Engineer: A tryptophan sits in a loop at this site, near a helix bearing leucine and phenylalanine. The target is a HEPN domain-containing protein from the Cyanobacteriota/Melainabacteria group: MAVDRKIMAKTYRLKSDESYKAACKSLDEQMYRAVCNRSWYAVMQIITAATYEDLTEVPVPADGKPNWKHERQSSLFRFLAKKHQLPKEQRGLAAEIDIMRERRNDADYVSPNERHANAQSAKRSLETAEKVRAAIFKLIGNRWDAHVQTVLAKDISNG

The starting design is a 90-residue minibinder: MPLTPEQERILTDVARDVLANYRDIDERLAYRIARRNGVPDDVLDDIADVALLIGLLYKDAIDSGADSDEARRQAYNAMLAQFRRVLRQQ

A model of the two together, with the target as the first chain:
């Protein structure tokens, strides 16, 4: 059973777009834990999209869901950043990916003190999501744009 | 340019050792496996990076309950494909 990697990459990119938009709306509504949660998923989903598009030898499970742990996302980003020789400041985003994952974990965990229920933490996670997404778009965005345009044209003509 | 038989042997030995030692795979072990199997210094870092990443993905797949024979074949093939890509870029 073969999965179309370009379609899956597009699917995860679109999921990341929705997650990022939800994070922005959540910040506008001062729902800071939701910002941390949605920002994390926006990052996780864009890195997954890039992995399917650019690391074509990595297995794709039949159901289209990655079977690797969330903590691998920073390692996948480091690999992609090294492979494509990203600028030094953008390579440092891998550490921020680990930090925002911890913020999301803490936001989901029941705690006596809500240390991530504040605007500063939420804004930092959203900024990291923005930067990681921009870096990934720079790496492989032209391939996505061409493929996405073809898929969208077919979808529109059918319906 | 096709890889030499010696290059292919080195890469397959690295892949086998990574999969055999997946439970303990980390940055240090991946570099040690690549070096002891004869990976040349000029590509050692790149090969070890591939070995580590795919070894960890394999470990995660096993830990998630994936079929071990299928996960092993996929990781083996993925490592070799990426290893060959690294060497062809030299």
């Amino acid at each position: 059973m073969a999965v179309d990697r370009k379609i899956m990459a597009k699917t995860y990119r679109l999921k990341s777009d929705e997650s990022y938009k939800a994070a922005c709306k959540s910040l506008d509504e001062q729902m800071y834990r939701a910002v941390c949660n949605r920002s994390w998923y926006a990052v996780m989903q864009i890195i997954t999209a890039a992995t399917y598009e650019d690391l074509t030898e990595v297995p794709v499970p039949a159901d289209g869901k990655p079977n690797w742990k969330h903590e691998r996302q920073s390692s996948l980003f480091r690999f992609l950043a090294k492979k494509h020789q990203l600028p030094k400041e953008q390579r440092g985003l891998a550490a921020e990916i680990d930090i925002m994952r911890e913020r999301r974990n803490d936001a989901d965990y029941v705690s006596p003190n809500e240390r991530h229920a504040n605007a500063q933490s939420a804004k930092r996670s959203l900024e990291t999501a923005e930067k990681v997404r921009a870096a990934i778009f720079k790496l492989i965005g032209n391939r996505w744009d061409a493929h996405v345009q073809t898929v969208l044209a077919k979808d529109i003509s059918n319906g | 340019m096709p890889l030499t038989p010696e290059q292919e042997r080195i890469l397959t030995d690295v892949a086998r050792d990574v999969l055999a030692n997946y439970r303990d795979i980390d940055e240090r072990l991946a570099y040690r496996i690549a070096r002891r199997n004869g990976v040349p210094d000029d590509v050692l870092d790149d090969i070890a990076d591939v070995a580590l990443l795919i070894g960890l993905l394999y470990k995660d797949a096993i830990d998630s309950g994936a079929d071990s024979d299928e996960a092993r074949r996929q990781a083996y093939n993925a490592m070799l494909a990426q290893f060959r890509r690294v060497l062809r870029q030299q």

How do they meet?

Analyst: The binder's third helix lies against target W68, R72, L76 and F79, and its fourth meets the loop around target E57 and P59. All structures and outcomes here are computed, not measured.

Engineer: Binder D60 touches target W68, hydrogen-bonds to the K69 backbone and forms a salt bridge with R72. Does D60W give the target a stronger partner?

Analyst: No, a far weaker one is predicted, with no reliable pose. A bulky, neutral ring probably cannot replace a small acid between basic residues.

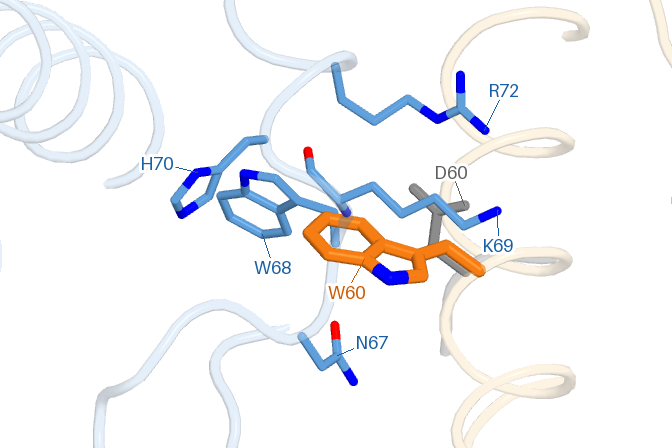
D60W overlaid on the earlier pose near target W68, K69 and R72, with the old side chain gray, the new one orange and target residues blue. Dashes in these pictures mark polar contacts in a single prediction; the text goes by what most predictions agree on, which may be fewer bonds.

Engineer: Binder A81 rests against target E57. Any binding penalty from A81T?

Analyst: None; it's a large predicted bonus, and this variant becomes the current lead. Threonine hydrogen-bonds to E57, while binder Q82 stops doing so, and binder Q74 gains a bond to the target's V60 backbone. A short hydroxyl donor seems well placed to secure this loop.

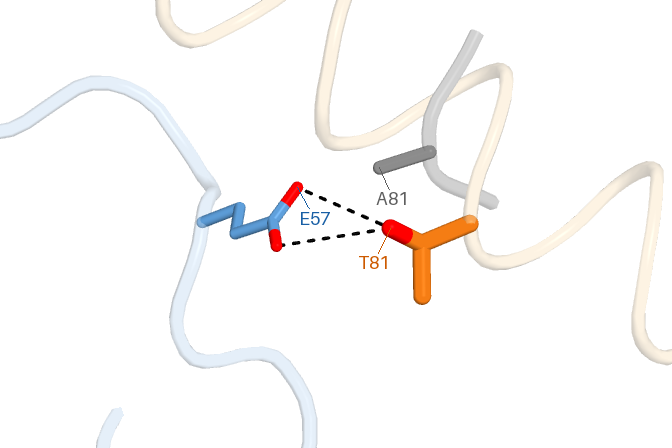
A81T beside target E57.

Engineer: Binder Q82 now touches target F79, and binder R85 lies against the like-charged target K83. Categorise Q82E/R85M.

Analyst: Affinity-enhancing, by prediction, so both mutations carry forward. E82 forms a salt bridge with K83 and touches target L55, while M85 only grazes K83. Better charge matching is plausible, but neither mutation can take the credit alone.

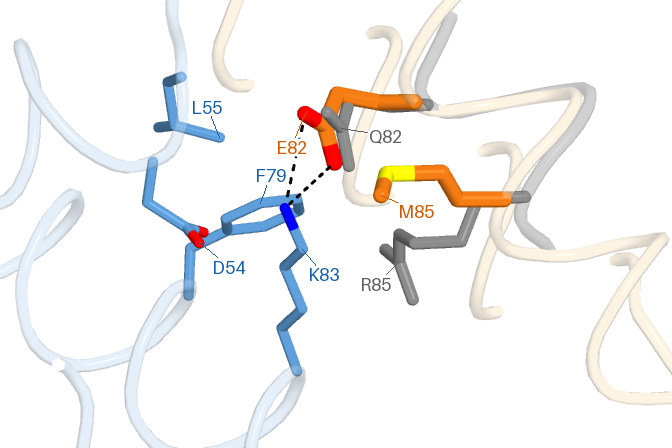
Q82E/R85M near target L55, F79 and K83.

Engineer: Binder L53 nestles against target S75, L76 and F79, A71 skims target P59, and T81 bonds to target E57. What consequence does L53Y/A71I/T81K have?

Analyst: Modelled binding becomes much weaker. Y53 trades target S75 for L55, I71 touches target P59 and V60, and K81 bonds to target T56 instead of E57. Crowding or the lost threonine bond could be responsible.

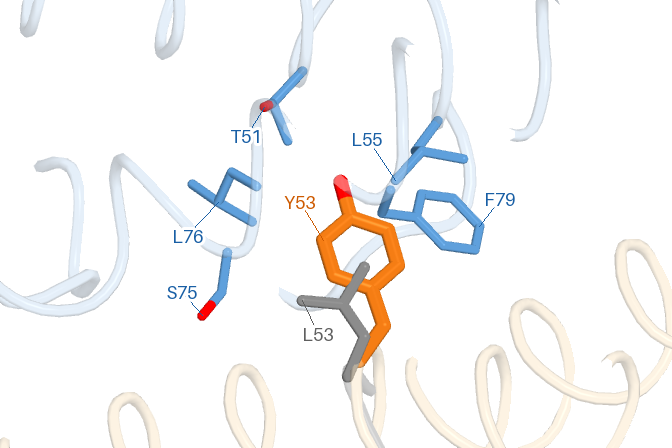
L53Y among target L55, S75, L76 and F79.

Engineer: Binder E82 touches target L55 and pairs with K83. How does E82R affect recognition of the target?

Analyst: Predicted recognition suffers badly. Arginine pairs with target E57 instead, the pose shifts, and binder D60 loses its contacts with target W68 and the K69 backbone. The new salt bridge apparently cannot make up for losing the old one and moving the binder.

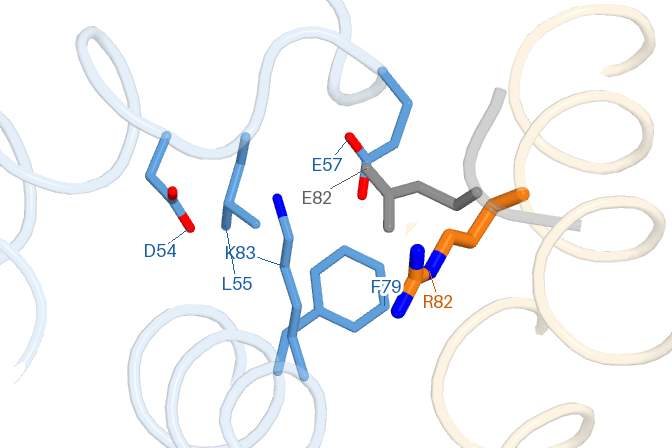
E82R near target E57, F79 and K83.

Engineer: Binder A71 only brushes target P59. What would you anticipate from A71K?

Analyst: A decline in predicted binding. Lysine reaches target V60 and hydrogen-bonds to its backbone, so the contacts don't explain the loss. Holding a flexible, charged chain against a largely nonpolar loop may cost more than it returns.

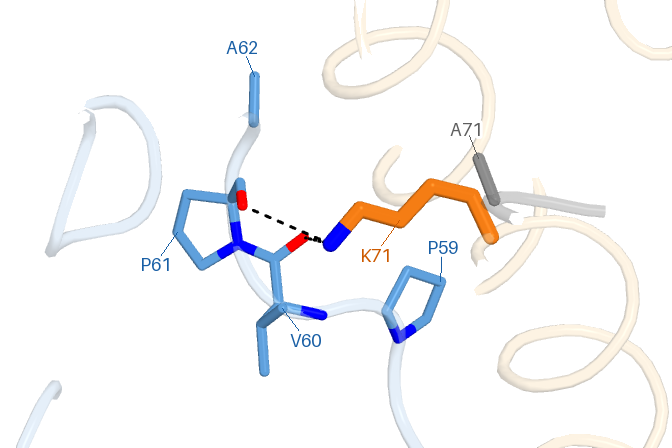
A71K beside target P59, V60 and P61.

Engineer: Binder S64 hydrogen-bonds to target N67, and binder Q89 scarcely reaches target K83. Does S64K/Q89K make a stronger partner?

Analyst: No, a weaker one is expected. The N67 bond disappears, and both lysines make only glancing contacts, K64 near target K65 and K69, and K89 near target K82 and K83. Adding positive charge beside these lysines is probably unfavorable.

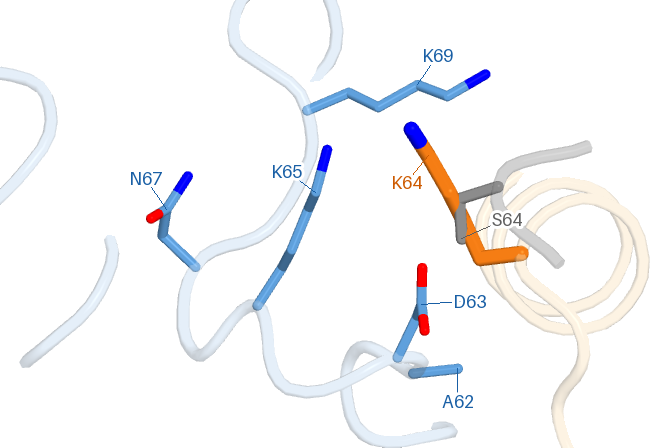
S64K near target K65, N67 and K69.

Engineer: Binder D46 forms a salt bridge with target K82. Any penalty from D46S?

Analyst: None predicted, and no bonus either, so the current lead keeps D46. Serine makes no lasting target contact. The bridge may be dispensable because binder D49 also pairs with K82.

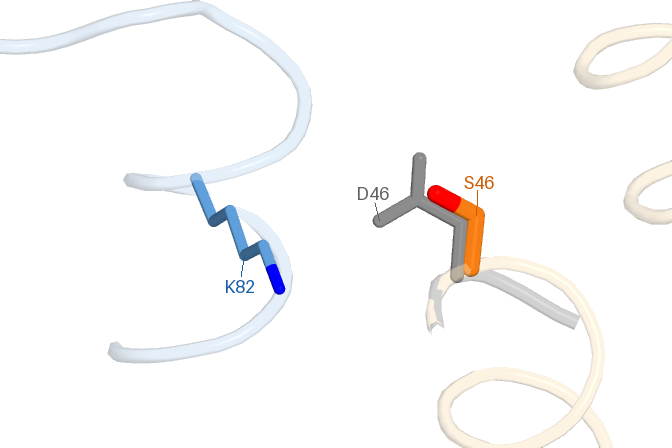
D46S beside target K82.

Engineer: Back to binder L53, against target S75, L76 and F79. Categorise L53F.

Analyst: Strongly affinity-reducing in the prediction. Phenylalanine keeps those neighbors and adds target V58, but binder L57 leaves target R72, and the hydrogen bonds from binder S64 and Q74 disappear. The ring probably pushes nearby contacts apart, as the earlier tyrosine may also do.

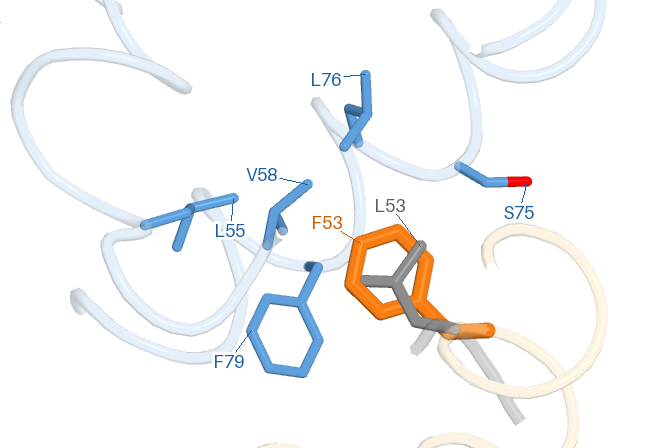
L53F among target V58, S75, L76 and F79.

Engineer: Binder D46 and D49 pair with target K82, while Q74 touches target P59 and bonds to the V60 backbone. What consequence does D46Y/D49Q/Q74V have?

Analyst: Computed binding becomes much weaker. Y46 leans on K82 and Q49 loses steady contact, though binder D45 picks up the salt bridge. V74 touches target E57, V58 and P59, but its side chain cannot hydrogen-bond. Either the missing acids or the missing amide could matter.

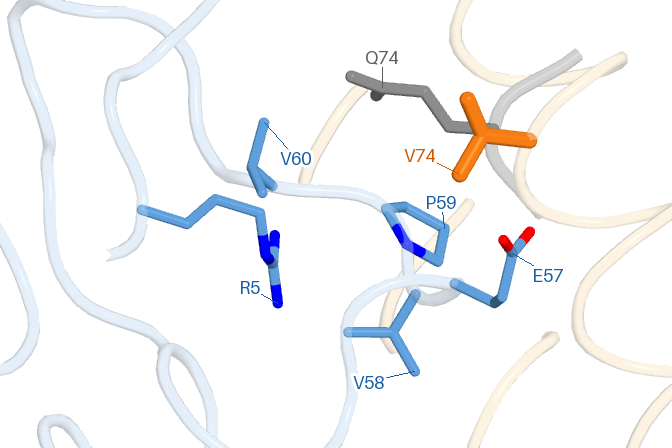
Q74V beside target E57, V58, P59 and V60.

Engineer: How does Q74L alone affect recognition, given that glutamine's hold on target P59 and V60?

Analyst: Recognition suffers greatly in the prediction. Leucine touches target E57 and P59, but the V60 bond is gone, and contacts around binder D60 and S64 rearrange. Since valine lacks that bond too, the position seems to need a polar tip.

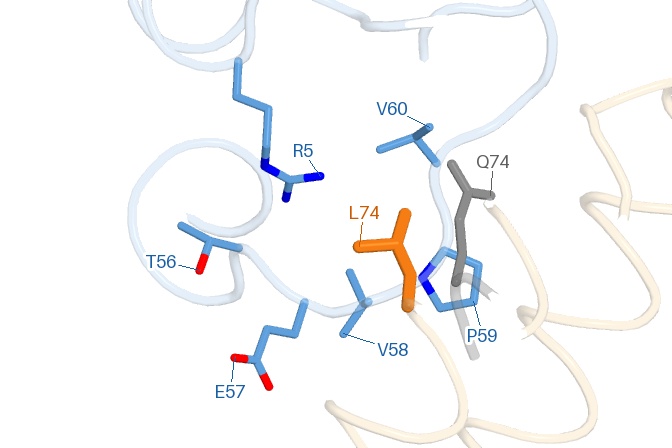
Q74L beside target E57, P59 and V60.

Engineer: Binder V50 touches target F79, A75 touches target P59, and E82 meets target L55 and K83. What would you anticipate from V50M/A75S/E82R?

Analyst: A steep predicted decline. M50 stays on F79, S75 loses P59, and R82 pairs with target E57 while sitting near the like-charged K83. The pose shifts, as with E82R alone, so the arginine could be enough to explain it.

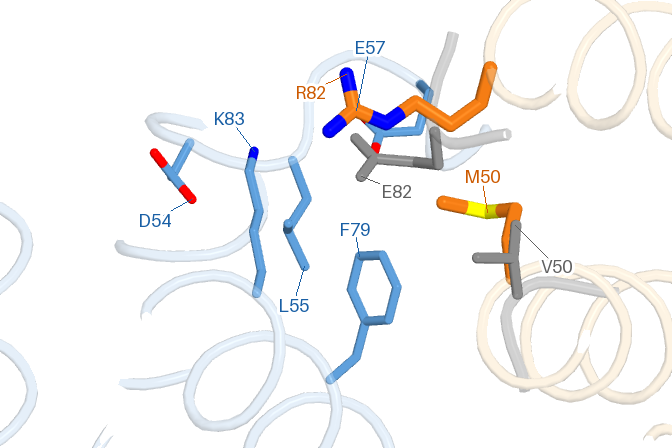
E82R and V50M near target E57, F79 and K83.

Engineer: Binder L57 sits among target V58, W68 and R72, A75 against target P59, and A78 against target E57 and V58. Does L57M/A75I/A78H make a stronger partner?

Analyst: No, a far weaker one is predicted, and its placement is too uncertain to read contacts. Enlarging two alanines that face the target loop may leave no room, though the methionine could also contribute.

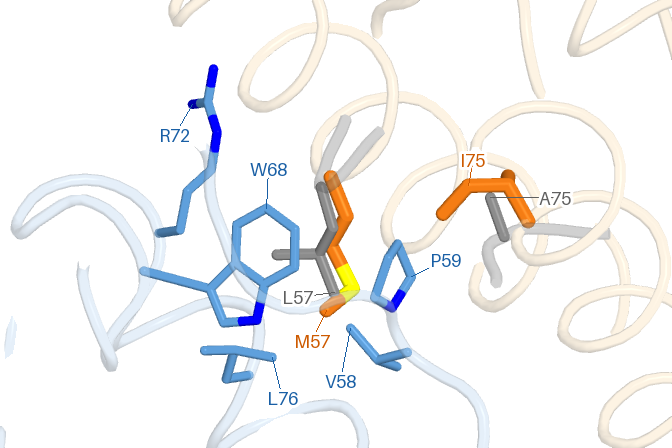
L57M and A75I near target V58, P59, W68 and R72.

Engineer: Binder T12 and R73 have no lasting target contact, and M85 grazes target K83. Any penalty from T12S/R73Q/M85R?

Analyst: None; it's a predicted bonus, and this becomes the current lead. S12 and Q73 stay off the target, and R85 returns beside the like-charged K83, so these contacts don't explain the gain. Elsewhere, binder I54 reaches target V58, binder S64 switches to the target's A62 backbone, and binder D60 forms a salt bridge with target K69 while losing W68 and the K69 backbone bond. Those D60 changes also occur in losing variants, so they are a poor guide.

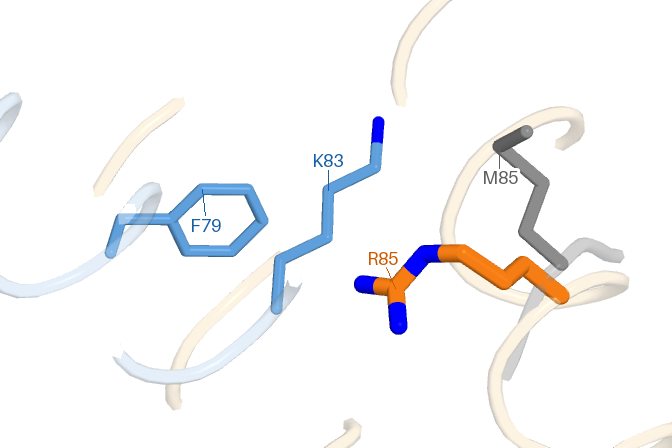
M85R near target F79 and K83.

Engineer: Binder E82 now touches target F79 and still pairs with K83. Categorise E82D.

Analyst: Sharply affinity-reducing, as modelled. Aspartate keeps F79 but loses the salt bridge and sits near the negative target E57, while binder I54 loses target V58. Being one carbon shorter, it probably cannot reach K83, so length appears to matter alongside charge.

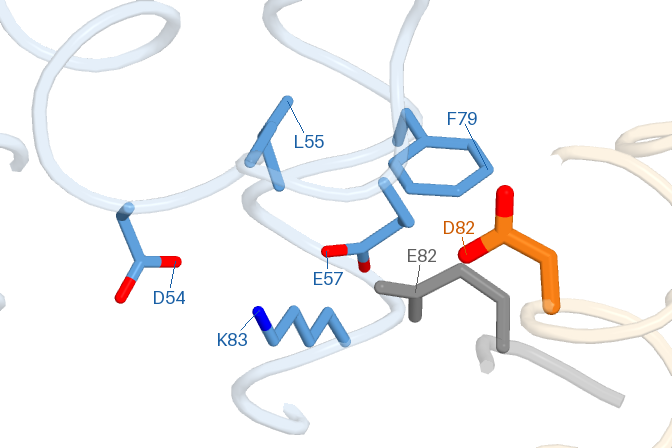
E82D near target E57, F79 and K83.

Engineer: Binder G65, in a loop, brushes target A62, and binder A75 touches target P59. What consequence does G65L/A75V have?

Analyst: Predicted binding becomes much weaker. L65 just skims target N67 and V75 stays on P59, while the binder's I54 contact and S64 bond to target A62 disappear. Losing glycine may strain the turn, or valine may crowd the proline.

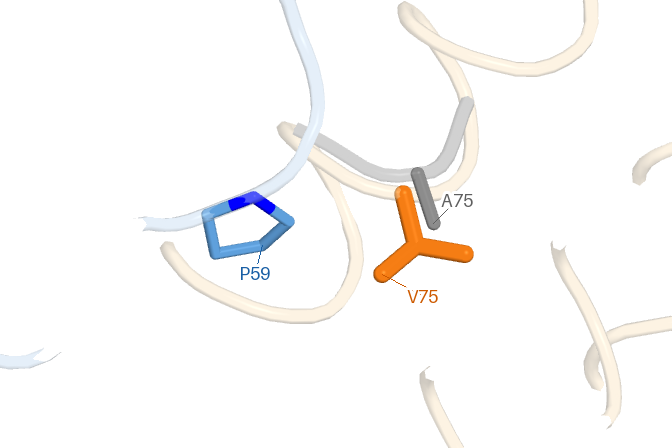
A75V beside target P59.

Engineer: Which design is best overall?

Analyst: The one carrying T12S/R73Q/A81T/Q82E, with R85 restored. It has a confidently modelled interface and is predicted to bind far better than the start: MPLTPEQERILSDVARDVLANYRDIDERLAYRIARRNGVPDDVLDDIADVALLIGLLYKDAIDSGADSDEARQQAYNAMLTEFRRVLRQQ

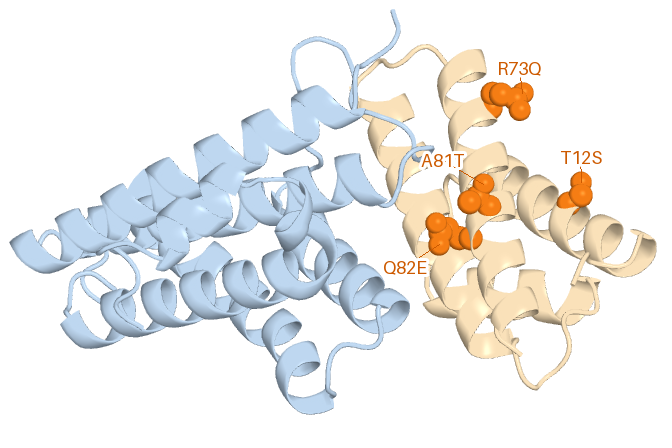
The whole final complex, with the target pale blue, the binder pale orange and side chains that differ from the start as orange spheres.

Engineer: What does this target want from a binder?

Analyst: The predictions favor well-placed polar side chains around a snug aliphatic patch. On the binder, that means threonine at 81 for target E57, glutamine at 74 for the target's V60 backbone, aspartate at 60 for target K69 and R72, and glutamate at 82 for target K83. Leucine at binder 53 suits target L76 and F79. Leucine at 57, alanines at 75 and 78, and glycine at 65 look worth keeping, though that evidence comes only from combined mutations. The acid at 46 appears optional.

The predictions disfavor aromatic rings at binder 53 or 60, a nonpolar residue at 74, arginine or aspartate at 82, lysine at 71, and lysines added together at 64 and 89. An extra contact seems to be worth little here if it disturbs the fit around it.